# Editing a minibinder against a LysR substrate binding domain-containing protein

The target is a LysR substrate binding domain-containing protein from *Pseudomonas syringae*.

Target sequence: MDLVAEGIDCALRIGELPDSSLVVREIGRATMVTCAAPSYLQAFGTPETLDELAGHCGVSFLSGQSNRPLPWHFSLNDDDFALPPRGGITVNESNAYVQCGLAGFGILQAPGIAVGSFLASGELVEVLEKFRPLPRPVSVLYPSRTHLAPQVQAFIAWLREHFPKLHPRWFDVR

Starting binder: DDDELEELRELFPDFLDDFLDFMVDNNFFFDEDSEIFIRFDRDDDDDGRYTLTLYREFDDDDGRRRRTYTIFR

The two are predicted to dock like this:
Amino acid sequence: MDLVAEGIDCALRIGELPDSSLVVREIGRATMVTCAAPSYLQAFGTPETLDELAGHCGVSFLSGQSNRPLPWHFSLNDDDFALPPRGGITVNESNAYVQCGLAGFGILQAPGIAVGSFLASGELVEVLEKFRPLPRPVSVLYPSRTHLAPQVQAFIAWLREHFPKLHPRWFDVR
Amino acid sequence: DDDELEELRELFPDFLDDFLDFMVDNNFFFDEDSEIFIRFDRDDDDDGRYTLTLYREFDDDDGRRRRTYTIFR
Repeated sequence: MDLVAEGIDCALRIGELPDSSLVVREIGRATMVTCAAPSYLQAFGTPETLDELAGHCGVSFLSGQSNRPLPWHFSLNDDDFALPPRGGITVNESNAYVQCGLAGFGILQAPGIAVGSFLASGELVEVLEKFRPLPRPVSVLYPSRTHLAPQVQAFIAWLREHFPKLHPRWFDVR
Repeated sequence: DDDELEELRELFPDFLDDFLDFMVDNNFFFDEDSEIFIRFDRDDDDDGRYTLTLYREFDDDDGRRRRTYTIFR
């Protein structure tokens, strides 16, 4: 990634950092939750352990980068576990993914930022909370050997200060 | 410097809701590790206006995965 060659002032990245000379400023970590609609849980039961997922259906998210269904991730005592969703419908768009979960088609694994209102209303119910995956880091990246224009510096400072305040329950700062 | 920071402050927080919607619409939080790219362009030196462009992919002028904002003084 060569931001200068592409005329890009900065980037917002989620996940593992690329091996690069970019300056990295983490702004926080996005919480991921496993959840399902009450109608789904009435039909299939509420899973309490990872082994119980074998009897459940998932909504699969098709990655636009790998063109493969994403696995679910779970964590216990800082160990990470990846499990494939079983059966169910596959979608490649965030809103459709959440809508399939709301319709009761299967278990989601979704960012709390995107599903938090549905969790608050009870339209989605979190399951396997003790196995929440590790939160995903979100960082601002910019060139190390470039003078940033004042508006870019102001944007980065504003983003670092205010973005975490939008959804403090679902976006942790270090 | 202060004028430009004040203009950005006037956009926030109204901008942040739209920014979050853009991230969700482009699968930022749902997909594998990925980026949203940000570019500022000076619209006119005399007016002091800037455009801020968010986009998912480099050099995609077809407008598929981007959103542009005009920042006023």

All structures and effects of edits described here are computed rather than measured.

## D1S+L5Q+R39K

The starting binder is the current lead. Its Asp1 and Leu5, at the beginning of the first helix, touch target Pro150 and Ala154 respectively, while Arg39 in the first strand meets target Gly7. Grafting on these edits leaves the predicted grip essentially unchanged, and the lead stays.

Ser1 and Gln5 only graze the target, and Lys39 keeps the Gly7 contact. The original contacts at the helix tip probably contribute little.

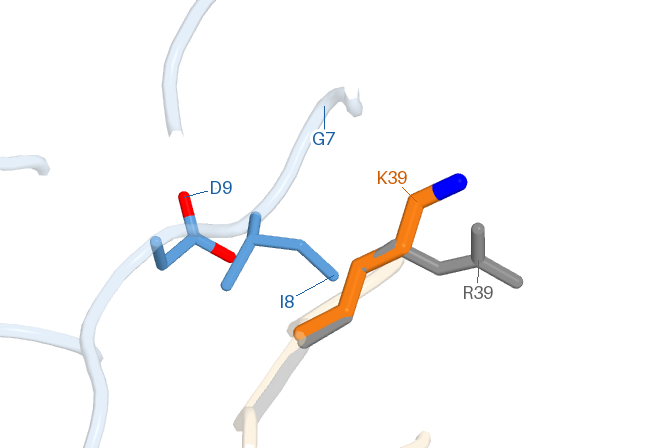
R39K beside target Gly7, Ile8 and Asp9, with the old side chain in gray, the new one in orange and target residues in blue. Each close-up shows one of several predicted models, with close polar atoms joined by dashes; only those that persist from model to model count as bonds in the text.

## L20A+F30V+D33N+E35Q

Binder Leu20 touches target Ile113 and Phe163, and loop residue Phe30 fills a pocket that includes target Phe61, Ser94, Tyr97 and Pro111. Binder Asp33 and Glu35 form salt bridges with target Arg136 and Arg13 respectively. The prediction classes this variant as affinity-neutral, and it is not adopted.

Ala20 loses steady contact, and Val30 reaches only part of the pocket. Asn33 and Gln35 give up the salt bridges but still make hydrogen bonds. Neither those charge pairs nor a fully occupied pocket seems essential.

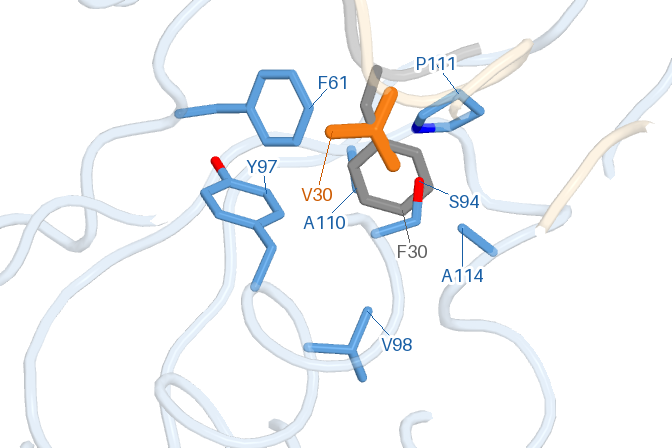
F30V among target residues including Phe61, Ser94, Tyr97 and Pro111.

## E4D+L5M+L8D+F58V

Binder Glu4 lies at the margin of the interface, while Leu5 and Leu8 rest on the target helix around Ala154. Phe58, in the second strand, touches target Met1, Glu6 and Ile8. These edits do not appreciably alter the modelled association, so the lead stands.

Asp4, Met5 and Val58 make no lasting contact, and Asp8 merely brushes target Trp158. The rest of the interface apparently holds without this peripheral packing.

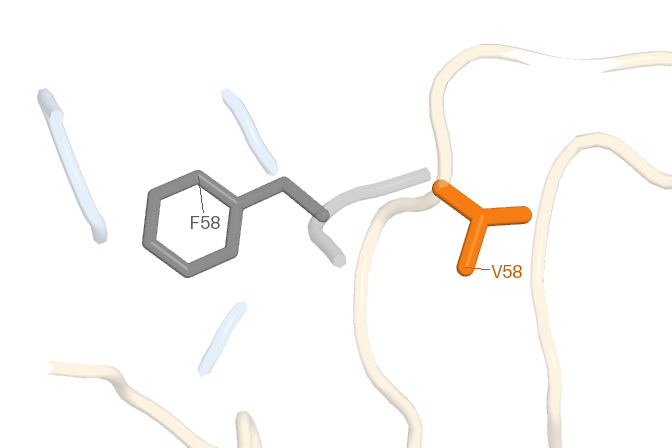
F58V, with the old binder superimposed on the new pose and no target residue near enough to be drawn.

## D33Y+E35R+F37M

All three edits fall in the binder's first strand. Asp33 pairs with target Arg136, Glu35 pairs with target Arg13, and Phe37 covers target Met1, Leu3, Ile8 and Ala11. The variant is predicted to underperform the current lead and is set aside.

Tyr33 shifts toward target Gln65, Ser66 and Leu70, Met37 misses Leu3, and Arg35 puts a positive charge beside Arg13. Since removing both salt bridges was tolerated, repulsion, added bulk or thinner packing is a likelier cause.

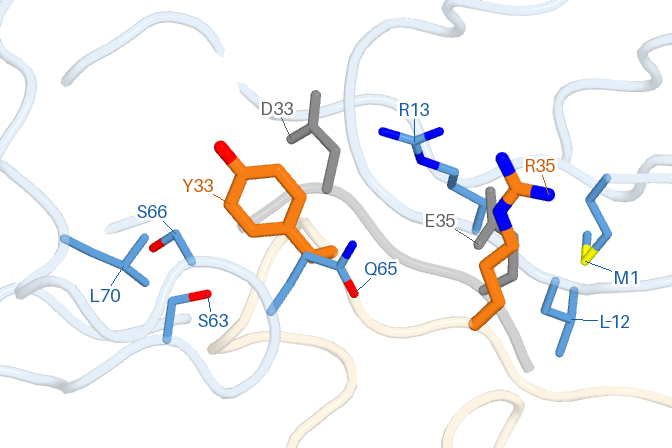
D33Y and E35R near target Arg13, Gln65, Ser66 and Leu70.

## V24S+I38T+F40V

Binder Val24 bonds through its backbone to target Ser94. Ile38 pairs its backbone with target Asp9 and Cys10 and touches Phe155, while Phe40 lies against target Gln151, Val152 and Phe155. This variant is expected to bind about as well, leaving the lead in place.

The backbone bonds survive, and Thr38 and Val40 both still reach Phe155. Their β-branched side chains suit a strand, which may explain why smaller residues suffice.

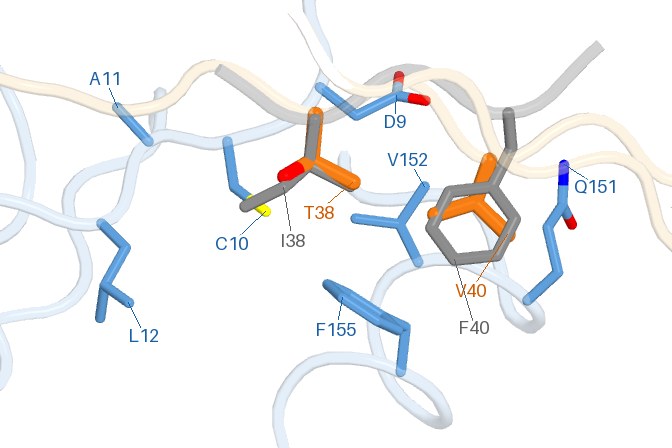
I38T and F40V beside target Asp9, Cys10, Gln151 and Phe155.

## D1I+D33W+I38W+F40K

Binder Asp1 touches target Pro150, Asp33 pairs with target Arg136, and Ile38 and Phe40 share target Phe155. Introducing these edits loosens the predicted grip, and none is kept.

Ile1 adds target Gln153, Trp33 lies against target Arg13, Gly15 and Gln65, and Trp38 spreads onto target Asp9 and Val152. Lys40 loses Val152 and Phe155. Two large rings may crowd the strand, or lysine may suit this nonpolar patch poorly; the variant cannot separate these explanations.

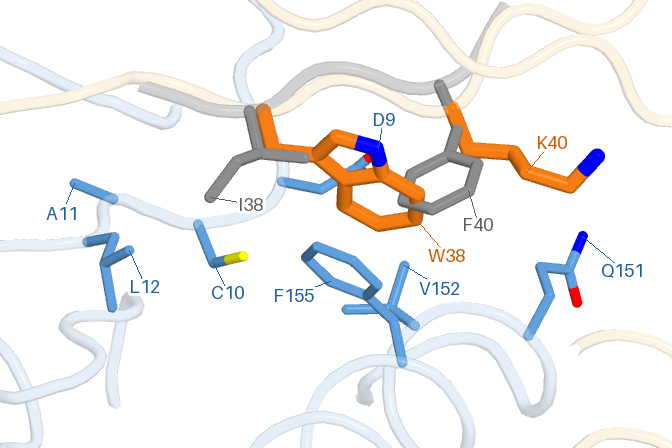
I38W and F40K near target Cys10, Gln151, Val152 and Phe155.

## F12W+N27P+I36M

Binder Phe12 rests on target Phe155 and Trp158. Loop residue Asn27 hydrogen-bonds to target Asn92 and Ser94, and Ile36 pairs its backbone with target Leu12. The combination is classed as reducing predicted affinity, so the lead is retained.

Trp12 keeps its aromatic neighbors and Met36 keeps the backbone pairing. Pro27 still touches target Phe61 but loses its hydrogen bonds. Proline lacks a polar side chain and constrains the loop, making it a plausible, though unproven, cause.

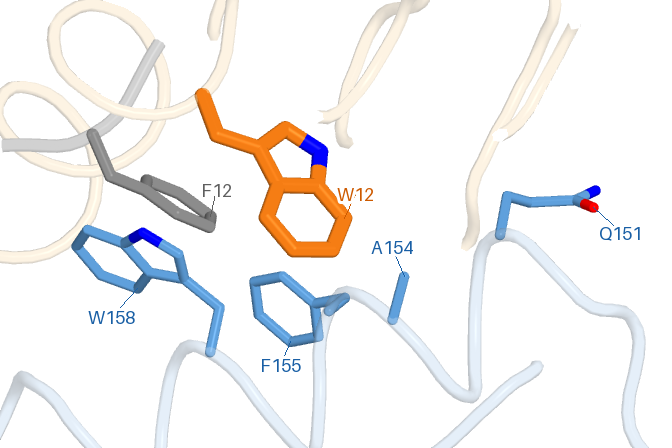
F12W beside target Ala154, Phe155 and Trp158.

## R9M+F29W+D33G

Binder Arg9 lies on target Trp158, and Phe29 occupies a hydrophobic pocket formed by target Ile14, Ala30, Pro111 and Ile113. Asp33 pairs with target Arg136. Relative to the current lead, these edits strengthen the modelled association, and all three are carried forward.

Trp29 keeps the pocket contacts and extends to target Phe163 and Phe171. Met9 settles on target Ala154 and Ala157, while Gly33 makes backbone bonds to target Arg13 and Ile14. Fuller pocket filling and extended strand pairing could both contribute.

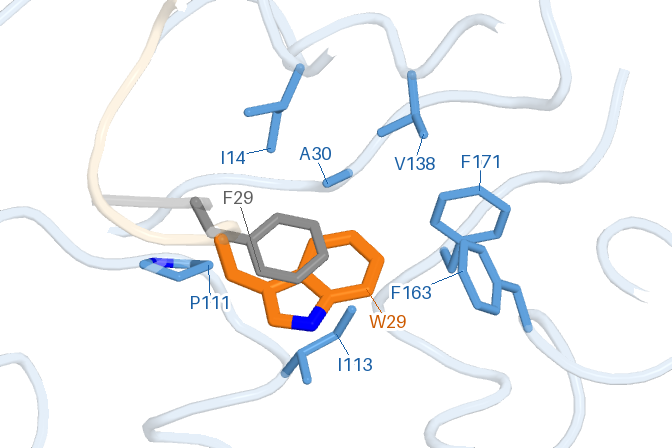
F29W among target residues including Ile14, Pro111, Ile113, Phe163 and Phe171.

## E4Q+F28L+D60E

Binder Glu4 and Asp60 only skim target Pro150 and Asn67 respectively, whereas Phe28 nestles against target Leu12, Arg13, Ile14 and Val138. In the prediction, this variant falls short of the current lead and is dropped.

Gln4 stays marginal and Glu60 has no persistent contact. Leu28 retains only Ile14, and binder Trp29 loses target Phe171. The missing ring at position 28 is the likeliest explanation, because the other edited residues contributed so little contact.

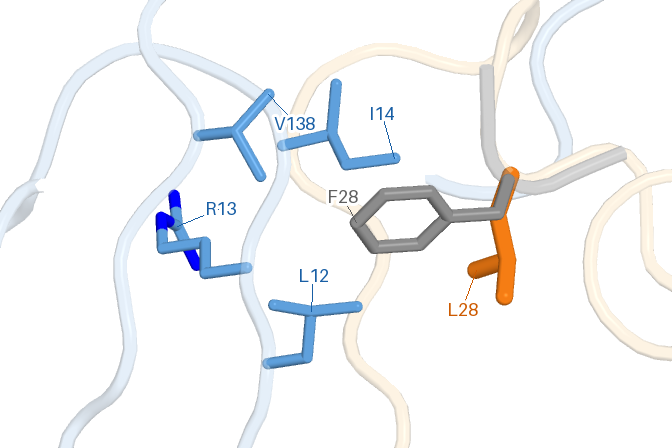
F28L beside target Leu12, Arg13, Ile14 and Val138.

## F28L+D31T+E35S+R39Y

Binder Phe28 sits against target Leu12, Ile14 and their neighbors, and Asp31 hydrogen-bonds to target Ser63, Gly64 and Gln65. Glu35 pairs with target Arg13, and Arg39 touches target Gly7. This variant is expected to bind far worse, and the lead is unchanged.

Leu28, Thr31 and Tyr39 make only glancing contact, although Ser35 hydrogen-bonds to Arg13. Losing both hydrophobic and polar anchors in one loop may explain the large drop. F28L has now appeared in two poorer variants, but never alone.

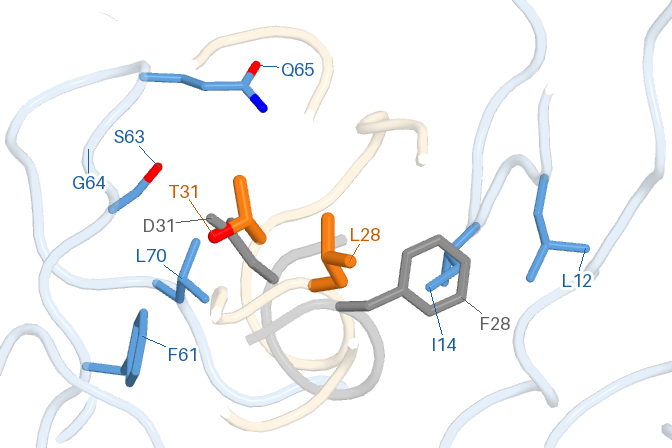
D31T and F28L near target Leu12, Ile14, Phe61, Ser63 and Gln65.

## L5V+N27D+F30Q+D59K

Binder Leu5 touches target Gln153 and Ala154, Asn27 bonds to target Asn92 and Ser94, and Phe30 fills the pocket by target Tyr97. Asp59 pairs its backbone with target Gly64. Adding these edits improves the predicted grip, and the variant becomes the current lead.

Val5 adds target Pro150, and Lys59 keeps the backbone pairing. Asp27 retains the Ser94 bonds despite the nearby negative charge of target Glu93. Gln30 covers less of the pocket but hydrogen-bonds to the backbone of target Gln109. That bond may help, although no edit can be credited individually.

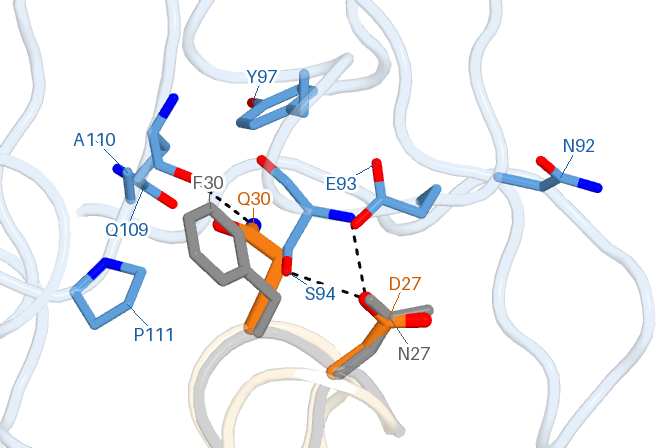
F30Q and N27D near target Glu93, Ser94, Tyr97 and Gln109.

## Q30N+F37V+R56K+F58L

Binder Gln30 reaches target Gln109, and Phe37 covers target Met1, Leu3, Ile8 and Ala11. Arg56 grazes target Gly64 and Gln65, while Phe58 touches Gly64. The computed verdict is affinity-reducing, and the edits are discarded.

The shorter Asn30 bonds to target Ser94 and loses Tyr97, Pro111 and Gln109. Val37 misses Leu3 and Ala11, while Lys56 and Leu58 change little. Reduced reach at position 30 or 37 may be responsible, although valine was tolerated at 30 earlier.

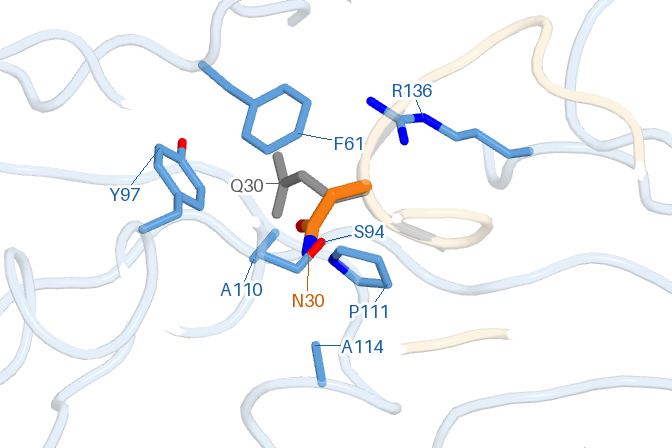
Q30N among target residues including Phe61, Ser94, Tyr97 and Pro111.

## D27N+Q30F+E32P+E57D

Binder Asp27 and Gln30 bond to target Ser94 and Gln109 respectively. Glu32 forms a salt bridge with target Arg136, and Glu57 touches target Met1. Compared with the current lead, this set weakens the modelled association and is not retained.

Asn27 and Phe30 recover their earlier contacts. Pro32 touches target Leu70 and Arg136 but cannot form the salt bridge. Asp57 loses Met1, and binder Lys59 no longer pairs with target Gly64. Either the reversions or these other changes could account for the decline.

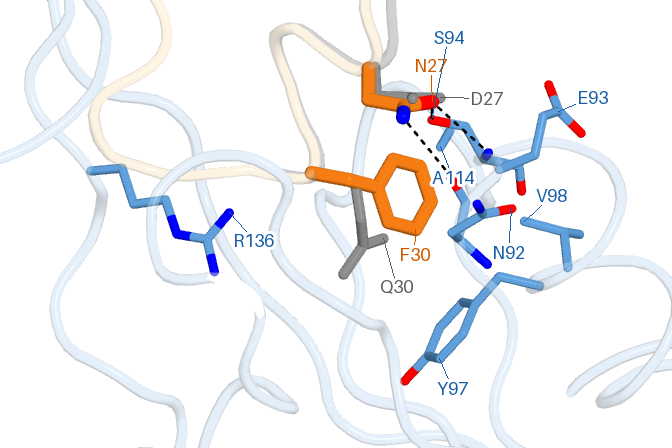
Q30F and D27N near target Asn92, Ser94, Tyr97 and Val98.

## M23L+I38V+F40I

Binder Met23 touches target Leu12 and Phe163, while Ile38 and Phe40 lie against target Phe155. The variant is predicted to perform like the current lead, which remains in place.

Leu23 keeps both partners, and Val38 and Ile40 preserve their backbone bonds and contact with Phe155. These positions appear to accept several nonpolar shapes.

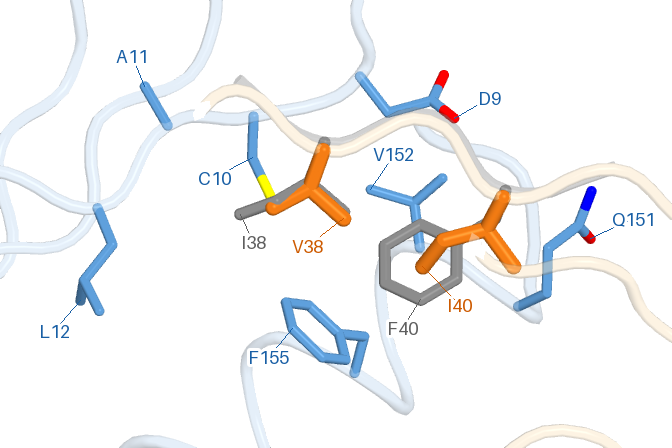
I38V and F40I beside target Asp9, Cys10, Gln151 and Phe155.

## P13D+D27N+Q30F+F40I

Binder Pro13 brushes target Trp158, Asp27 bonds to target Ser94, Gln30 bonds to target Gln109, and Phe40 rests on target Phe155. Expected binding is about the same, so the lead is kept.

Asp13 gains hydrogen bonds to target Trp158 and His162, Asn27 and Phe30 regain their original contacts, and Ile40 still reaches Phe155. The same two reversions accompanied a decline earlier, which casts suspicion on E32P or E57D in that variant. Alternatively, Asp13 may offset a cost of reverting here.

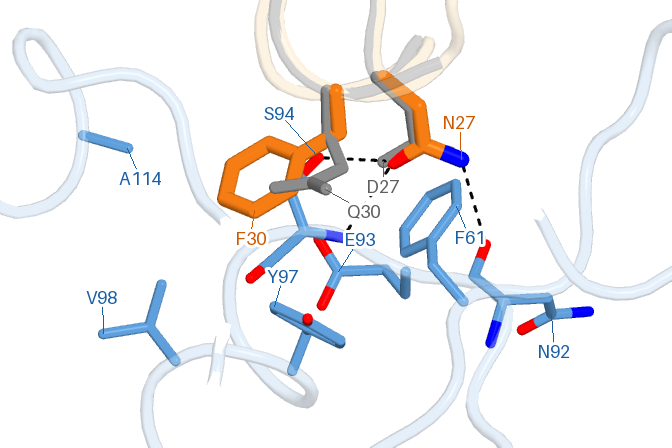
Q30F and D27N near target Phe61, Asn92, Ser94 and Tyr97.

## What this target wants from a binder

The best design by prediction carries L5V+R9M+N27D+F29W+F30Q+D33G+D59K, and its modelled interface is a confident one.

Final binder: DDDEVEELMELFPDFLDDFLDFMVDNDFWQDEGSEIFIRFDRDDDDDGRYTLTLYREFKDDDGRRRRTYTIFR

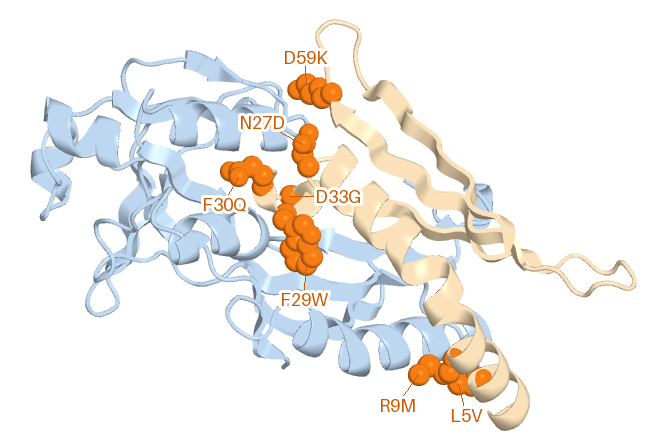
The final complex, with the target in pale blue, the binder in pale orange and side chains that differ from the start as orange spheres.

Most edits were made in groups whose members cannot be separated, so preferences at single positions are inferences. The predictions favor a binder loop anchored by aromatic rings: Phe28 against target Leu12, Ile14 and Val138, and Trp29 reaching target Phe163 and Phe171. Around these, they favor a hydrogen-bonding Asp or Asn at 27 for target Ser94, Asp31 for target Ser63 and Gly64, and Glu32 for target Arg136. Position 30 accepts glutamine or phenylalanine.

The binder's first strand pairs its backbone with target residues 9 to 14. Here the predictions favor a small residue at 33, Glu or Gln at 35, and Phe37 over target Leu3, Ile8 and Ala11. Modest β-branched residues suffice at 38 and 40. The binder helix lays nonpolar side chains, including Met9 and Phe12, on target Ala154, Phe155 and Trp158, while its tip tolerates considerable change.

The predictions argue against proline at 27 or 32, smaller side chains at 28 or 37, threonine at 31, bulky rings at 33 or 38, lysine at 40, and a positive charge at 35 facing target Arg13.